How does a binder grip a surface where oily patches lie between charges of both signs? This site, on a ubiquitin-like domain-containing protein from quinoa (Chenopodium quinoa), mixes aromatic rings with acidic and basic side chains across a helix, a strand and nearby loops. Covering a ring sheds water favorably, while covering a charge costs energy unless it finds a partner.

Target sequence: MDGSSSKSTKKKGSAQGESEKKMKITVMKENTKNISYNIKRDFALERLMFDYCQNLGVDYKGFKFTYLGKQISDFDTPNLLQMEDEDVIDCWADQIGGH

Starting design, an 87-residue minibinder: NEEDEDDPEEEQMTREELQTNLMGMVRQLRYVSEPLESDSPNPEESRRRFIEYTTRKAKRIIRRAKRKGWVLSLTQEEVDEIVAANQ

This is the structural model for those sequences.
Amino acid sequence: MDGSSSKSTKKKGSAQGESEKKMKITVMKENTKNISYNIKRDFALERLMFDYCQNLGVDYKGFKFTYLGKQISDFDTPNLLQMEDEDVIDCWADQIGGH
Amino acid sequence: NEEDEDDPEEEQMTREELQTNLMGMVRQLRYVSEPLESDSPNPEESRRRFIEYTTRKAKRIIRRAKRKGWVLSLTQEEVDEIVAANQ
Repeated sequence: MDGSSSKSTKKKGSAQGESEKKMKITVMKENTKNISYNIKRDFALERLMFDYCQNLGVDYKGFKFTYLGKQISDFDTPNLLQMEDEDVIDCWADQIGGH
Repeated sequence: NEEDEDDPEEEQMTREELQTNLMGMVRQLRYVSEPLESDSPNPEESRRRFIEYTTRKAKRIIRRAKRKGWVLSLTQEEVDEIVAANQ
């Protein structure tokens, strides 16, 4: 039973419609609260990763963020990483570099 | 942390790459007038700090290009004007 209402409306042409829709992404870190974000698919992920660190009171440079085990760089967007709505980003403390 | 002047990736970038990165940063700064939709408890403070961080990175890109004799599409003053116009 496929919800036919979800039929392929992917006829919106190449890219316009996709980049305007916001999608939900949750940032998770062990023993730390999750924060969810709604961002456009062509929006650089740095904004939410920076916000996550600010809310934890920690320095953004001291942390790494991964998606499906791959480290996210400053220029990555949901479109570039082929992310889907409700996807998760993992945050890891970079304890090796500091005290 | 005043400067990431020794960012090895930026040091190896061509003029075109610096320009592309600058425009990506400016694009983010154009969104600063809109709140980040999130469960975040301090969105306004986070926004302000992000603006400072991103502006500093953009200005570093412009300074690096200038040291190499390259002119990019925006000056440091124009970056400031964009930030002010979108707050």

Every structure and every effect on binding here is a computational prediction, not a measurement. Each variant is made from the running best and compared with it, beginning with the starting design. Mutations always refer to the binder.

## Variant 1: D4T/E37R

Q: Is D4T/E37R predicted to improve binding?

A: No, it makes predicted binding worse. In the binder's first helix, T4 gives up the salt bridge to target K61. In its binding loop, E37 pairs with target K22 and hydrogen-bonds backbone to backbone with target N38; R37 instead lies against target I35 and Y37 and pairs with D51. Binder S40 also loses its hydrogen bond to target D51. Either mutation could be responsible.

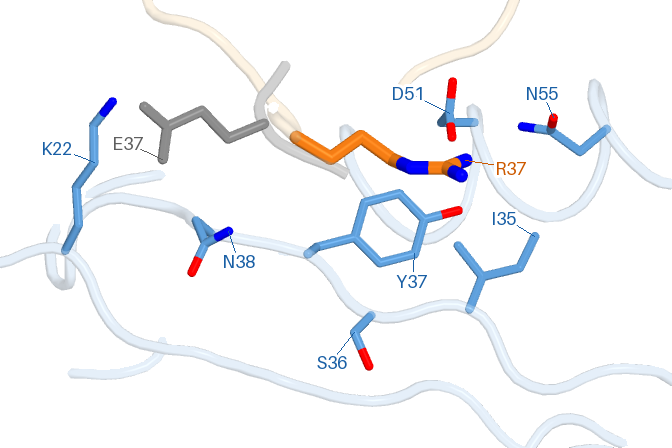
E37R near target K22, N38 and D51, with the old side chain gray, the new one orange and target residues blue. Here and below, any dashes link polar atoms that lie close in one sampled model; some don't hold up in repeat predictions, and the text doesn't count them.

## Variant 2: Y53I

Q: True or false: Y53I would boost predicted affinity.

A: False; it goes down. Y53, in the binder's fourth helix, rests against target F50 and Y60, whereas isoleucine reaches only F50. Binder K57 also loses its salt bridge to target D74. Spanning these target rings seems to take more than a short hydrophobic side chain.

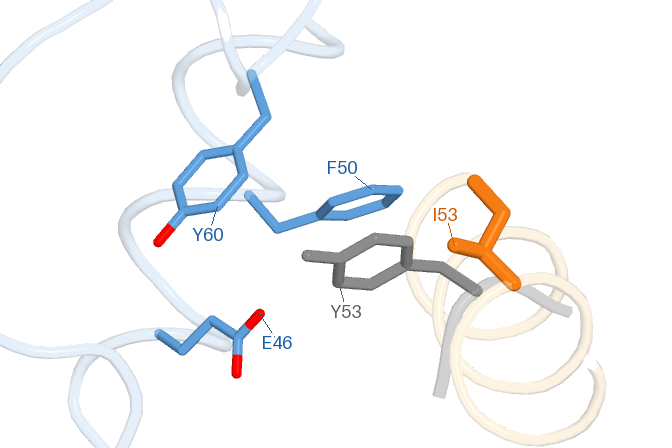
Y53I with target E46, F50 and Y60.

## Variant 3: R47Q/K57R

Q: How does R47Q/K57R compare with the running best in predicted affinity?

A: It matches it closely, so the starting design stays. Both positions lie in the fourth helix. Binder residue 47 only grazes target R47 either way, and R57 keeps the lysine's salt bridges to target E46 and D74. Either positive side chain appears to serve.

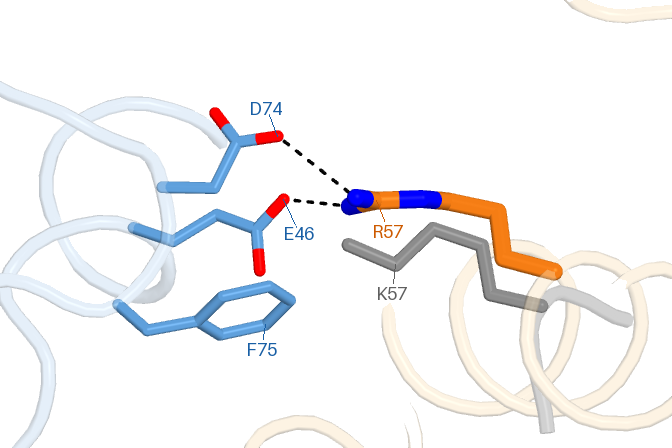
K57R with target E46, D74 and F75.

## Variant 4: Y31F/S38F

Q: Is computed binding increased, decreased or unchanged by Y31F/S38F?

A: Decreased. In the binder's third helix, Y31 leans on target F43, which F31 hardly reaches. In the loop, F38 touches target Y37 as serine does, but neighboring binder E37 loses its backbone hydrogen bond to target N38. The bulky ring may disturb the loop, though the mutations are not tested separately.

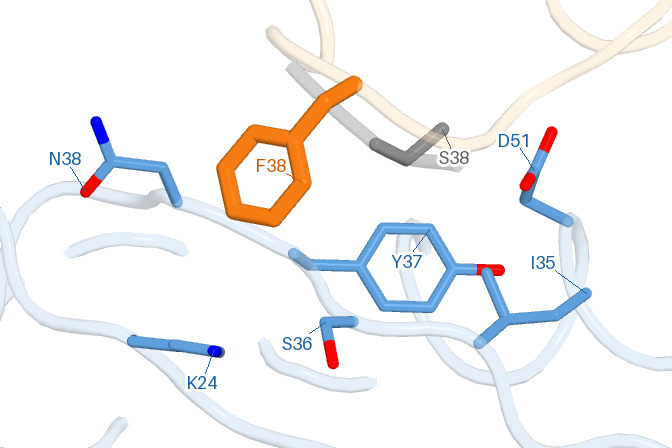
S38F with target S36, Y37 and N38.

## Variant 5: L36K/S38D

Q: Which label fits the prediction for L36K/S38D: beneficial, detrimental or neutral?

A: Strongly detrimental. In the running best, loop residue L36 nestles against target Y37, R47 and D51, and binder S38 touches that same tyrosine. The variant cannot be placed reliably on the target, so its contacts are unknown. Charging a snug, uncharged stretch of loop is a plausible cause.

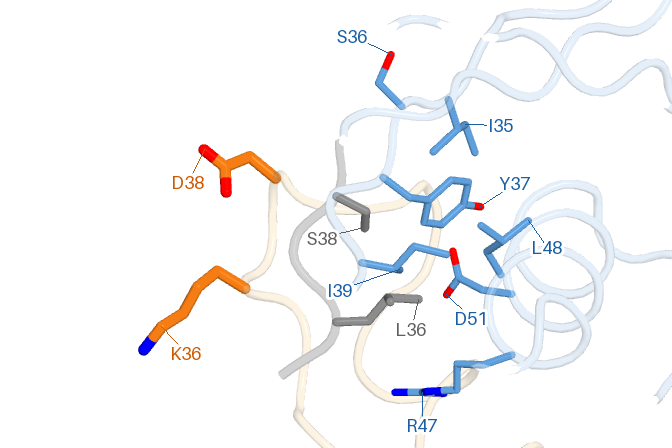
L36K/S38D laid onto the earlier design's pose, with target Y37, R47 and D51.

## Variant 6: R47E/Y53F

Q: Does R47E/Y53F improve modelled binding?

A: No, it is roughly neutral and is not kept. Binder residue 47 stays at the fringe despite its reversed charge. F53 preserves the contacts with target F50 and Y60. Set beside Y53I, this suggests that the ring matters and the hydroxyl is dispensable.

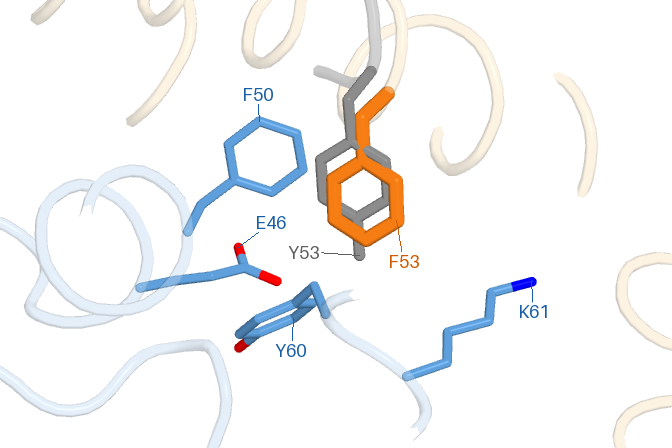
Y53F with target E46, F50, Y60 and K61.

## Variant 7: Q28I/R49K

Q: True or false: Q28I/R49K is expected to raise affinity.

A: True, expected affinity goes up, and this becomes the running best. In the third helix, Q28 touches target A44; I28 adds target F75, a natural partner for a hydrophobic side chain. In the fourth helix, K49 keeps the arginine's contact with target F50 but lets go of Q54. The isoleucine is an appealing explanation, though neither mutation is isolated.

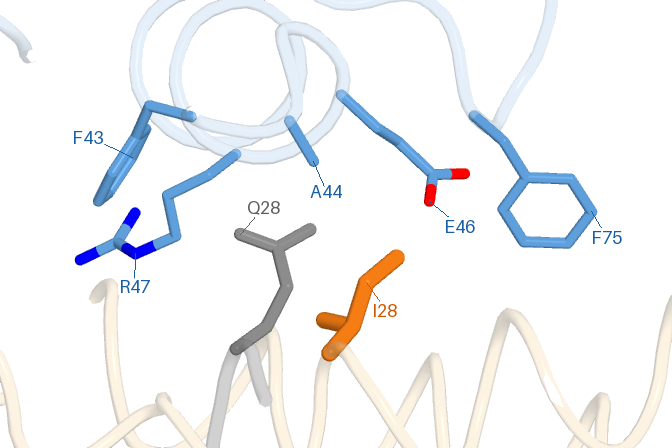
Q28I with target A44, E46 and F75.

## Variant 8: N21Y/F50H

Q: How does the predicted affinity of N21Y/F50H compare with the running best?

A: It falls far short. Y21, in the third helix, stays against target F75 and adds a hydrogen bond to D74. Binder F50, in the fourth, lies on target E46, R47 and F50; histidine keeps these neighbors and hydrogen-bonds to E46. However, binder K57 loses its salt bridge to that glutamate, and binder I28 leaves target A44. A polar ring may be a poor cover for this patch.

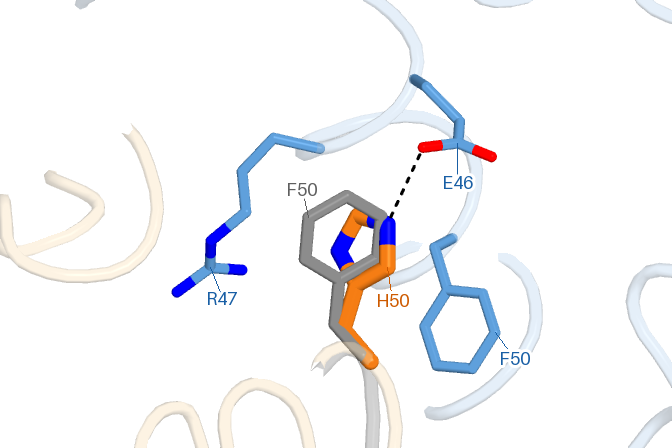
F50H with target E46, R47 and F50.

## Variant 9: L36R

Q: Would you classify predicted binding with L36R as increased, decreased or unchanged?

A: Greatly decreased. The leucine sits among target Y37, F43, R47 and D51. Arginine abandons that pocket and ends up near the like charge of target K22, while binder E37 loses its salt bridge to K22 and its backbone bond to target N38. This lone mutation suggests that L36 anchors the surrounding loop.

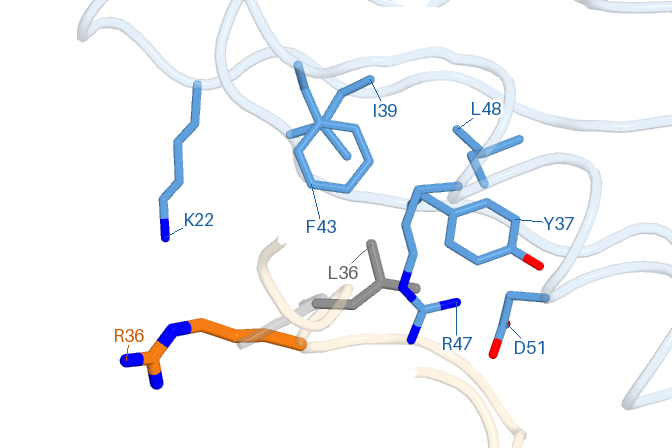
L36R with target K22, Y37, F43, R47 and D51.

## Variant 10: S38G

Q: Is S38G predicted to be beneficial, detrimental or neutral?

A: Beneficial, and it joins the running best. Serine touches target Y37, whereas glycine only skims the target strand from S36 to N38. Elsewhere, the backbone of binder P43 gains a hydrogen bond to target R47, and binder Y53 reaches target K61. Glycine's small size and backbone freedom may let the loop settle more comfortably.

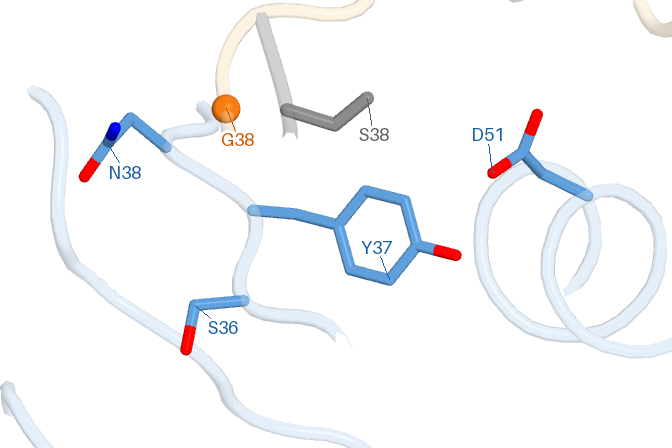
S38G with target S36, Y37, N38 and D51.

## Variant 11: G38V/Y53K

Q: Does G38V/Y53K strengthen computed binding?

A: No, it makes it much worse. V38 restores contact with target Y37, but binder D39 loses its backbone hydrogen bond to target S36. K53 pairs with target E46 and still touches F50, yet gives up the tyrosine's contacts with Y60 and K61. Both a crowded loop and a missing ring would fit the earlier variants.

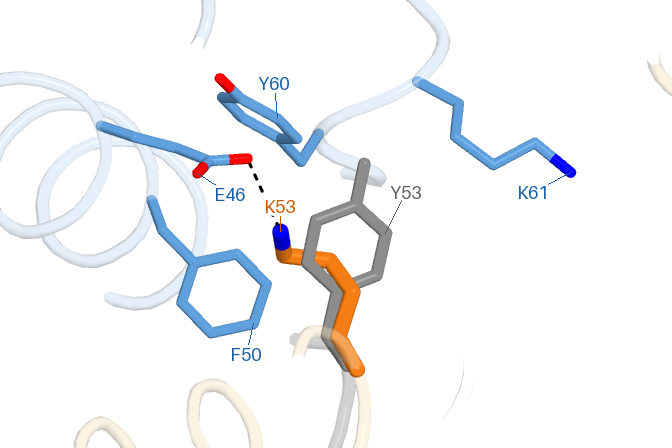
Y53K with target E46, F50, Y60 and K61.

## Variant 12: I28V/F50L

Q: True or false: I28V/F50L would boost modelled affinity.

A: False; it drops. V28 loses the isoleucine's hold on target A44 and F75, and binder M25 also slips off F75. L50 retains the phenylalanine's neighbors, target E46, R47 and F50. Both side chains stay hydrophobic but shrink, so thinner coverage is a likely cause.

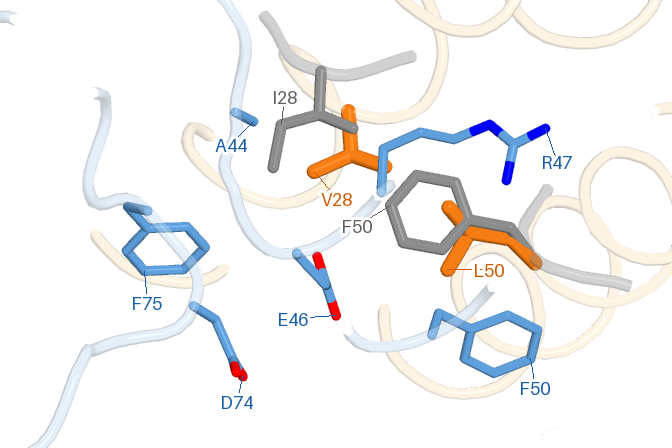
I28V/F50L with target A44, E46, R47, F50 and F75.

## Variant 13: L18Y/N21R

Q: How does L18Y/N21R compare with the running best in expected affinity?

A: It is about level and is not kept. In the third helix, neither leucine nor tyrosine at 18 makes lasting contact with the target. N21 only brushes target F75, while R21 lies against it and forms a salt bridge with D74. The added contacts bring no evident gain, perhaps because water competes well for exposed charges.

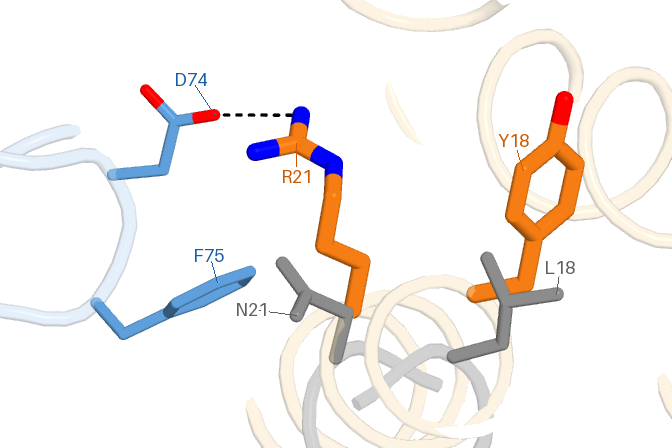
L18Y/N21R with target D74 and F75.

## Variant 14: E34R/D39G

Q: Does E34R/D39G leave predicted binding increased, decreased or unchanged?

A: Decreased. Loop residue E34 forms a salt bridge with target K40, and arginine replaces that attraction with a like charge. G39 keeps the backbone bond to target S36, but binder S40 and P41 lose their contacts with target N55. Repulsion, a looser loop or both could contribute.

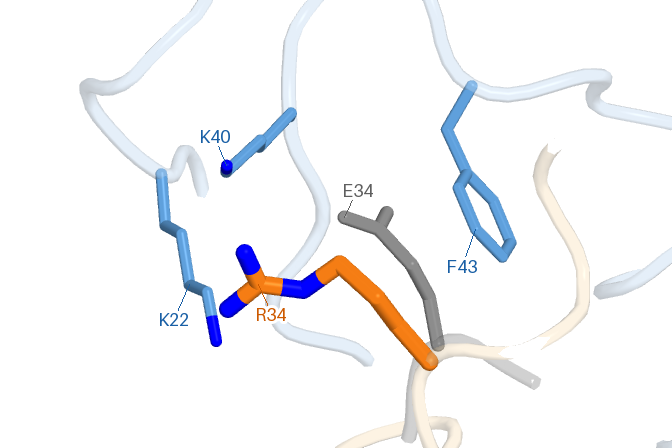
E34R with target K22, K40 and F43.

## Variant 15: G38D/F50E

Q: Which label suits the computed effect of G38D/F50E: beneficial, detrimental or neutral?

A: Severely detrimental. No trustworthy binding arrangement emerges, so there are no new contacts to inspect. Aspartate replaces the loop glycine beside the target strand, and glutamate replaces the ring covering target E46, R47 and F50. With target E46 and D51 close by, added negative charge may be unwelcome.

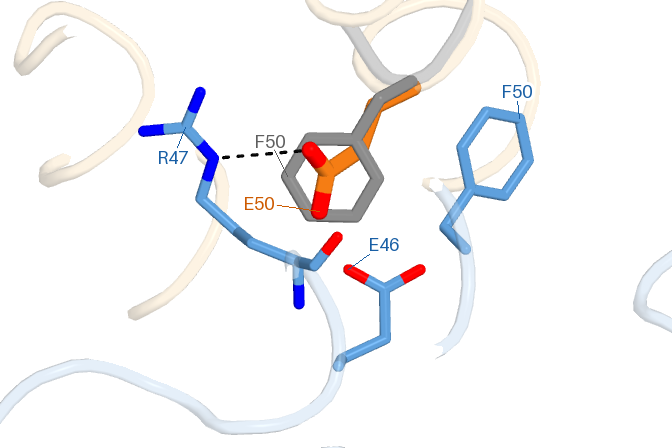
F50E with target E46, R47 and F50.

## Variant 16: L36Y/K49L

Q: Is L36Y/K49L expected to improve binding?

A: No, expected binding is much worse. Y36 keeps contact with target Y37, F43 and R47, reaches I39 and hydrogen-bonds to D51. L49 touches target F50 just as lysine does. But binder E37 loses its salt bridge to target K22, and binder P43 its backbone bond to target R47. The larger ring may displace the loop.

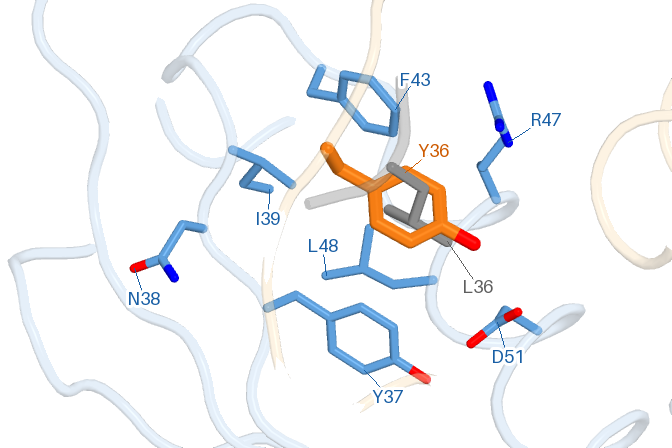
L36Y with target Y37, I39, F43, R47 and D51.

## Variant 17: Y31K/S46T

Q: True or false: Y31K/S46T would raise computed affinity.

A: True, it rises, and both mutations are carried forward. Y31 has no consistent target contact in the running best, whereas K31 forms a salt bridge with target D42. In the fourth helix, T46 keeps the serine's hydrogen bond to target D51 and its contact with Q54, but drops the bond to target R47. The new charge pair may help, as may threonine's extra methyl group.

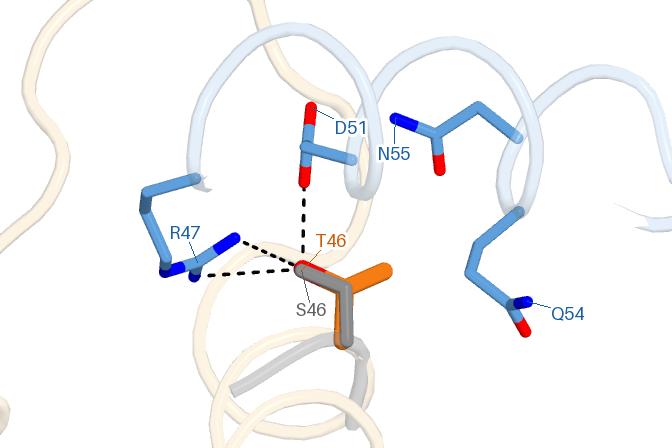
S46T with target R47, D51, Q54 and N55.

## Variant 18: L36Y/D39H

Q: How does L36Y/D39H compare with the running best in modelled affinity?

A: It falls well below it. Y36 hydrogen-bonds to target D51 but loses the leucine's contacts with target Y37 and L48. H39 trades the backbone-to-backbone bond with target S36 for a different bond there and contacts with I35, Y37, D51 and N55. Binder E37 again loses target K22. The recurrence points toward the tyrosine, although it is never tested alone.

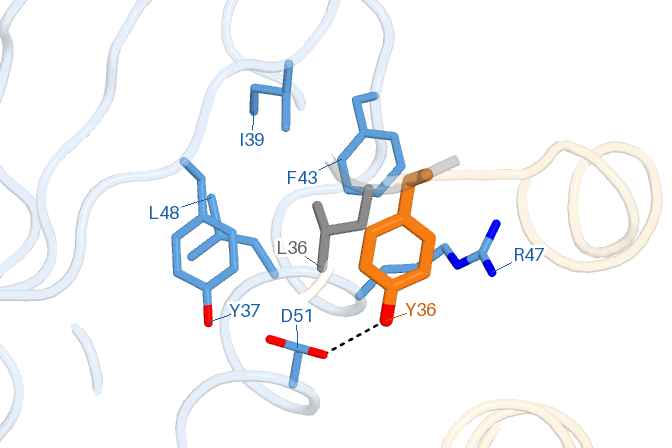
L36Y with target Y37, F43, R47, L48 and D51.

## Variant 19: K49E/F50V

Q: Is expected binding increased, decreased or unchanged with K49E/F50V?

A: Sharply decreased. E49 still touches target F50 but brings negative charge toward a helix bearing target E46 and D51. V50 keeps target R47 and F50 while losing E46. Binder I28 also leaves target F75, and binder L36 leaves target R47. The smaller side chain and the charge reversal could each contribute.

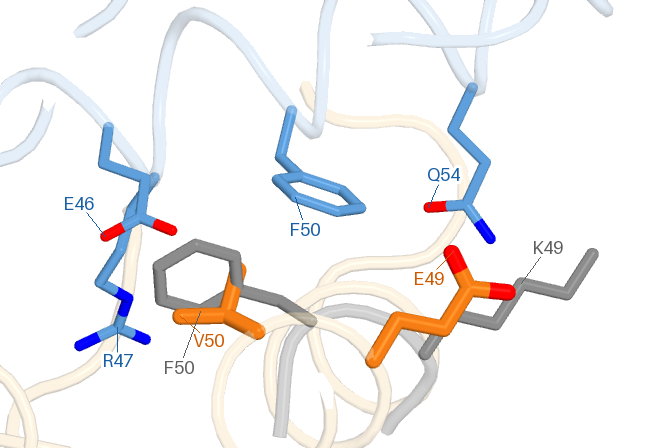
K49E/F50V with target E46, R47, F50 and Q54.

## What this target wants

The best design overall is variant 17, which carries Q28I/Y31K/S38G/S46T/R49K. It is predicted to bind far better than the starting design, with a confidently modelled interface.

Final sequence: NEEDEDDPEEEQMTREELQTNLMGMVRILRKVSEPLEGDSPNPEETRRKFIEYTTRKAKRIIRRAKRKGWVLSLTQEEVDEIVAANQ

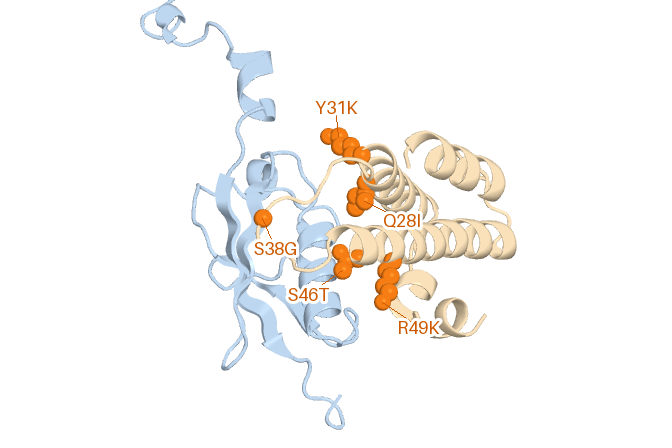
The whole final complex, with the target pale blue, the binder pale orange and side chains that differ from the start as orange spheres.

In the binder's loop, the predictions favor leucine at 36, seated among target Y37, F43, R47, L48 and D51, and glycine at 38. They also favor keeping E37 paired with target K22, and the backbone bonds from binder 37 and 39 to the target strand.

In the fourth helix, they favor phenylalanine at 50 and an aromatic ring at 53, covering target F50 and Y60. Threonine at 46 supplies a hydrogen bond to target D51, and a positive residue at 57 meets target E46. Binder position 47 appears tolerant. In the third helix, isoleucine at 28 covers target A44 and F75, and lysine at 31 pairs with target D42. These two, like T46 and K49, arrive in double mutations, so their individual worth is uncertain.

The predictions argue against positive charge or a bulky ring at binder 36, larger side chains at 38, smaller or polar replacements at 50, and loss of the ring at 53, though much of this evidence also comes from paired mutations. An extra hydrogen bond or salt bridge seldom appears to make up for disturbing these positions.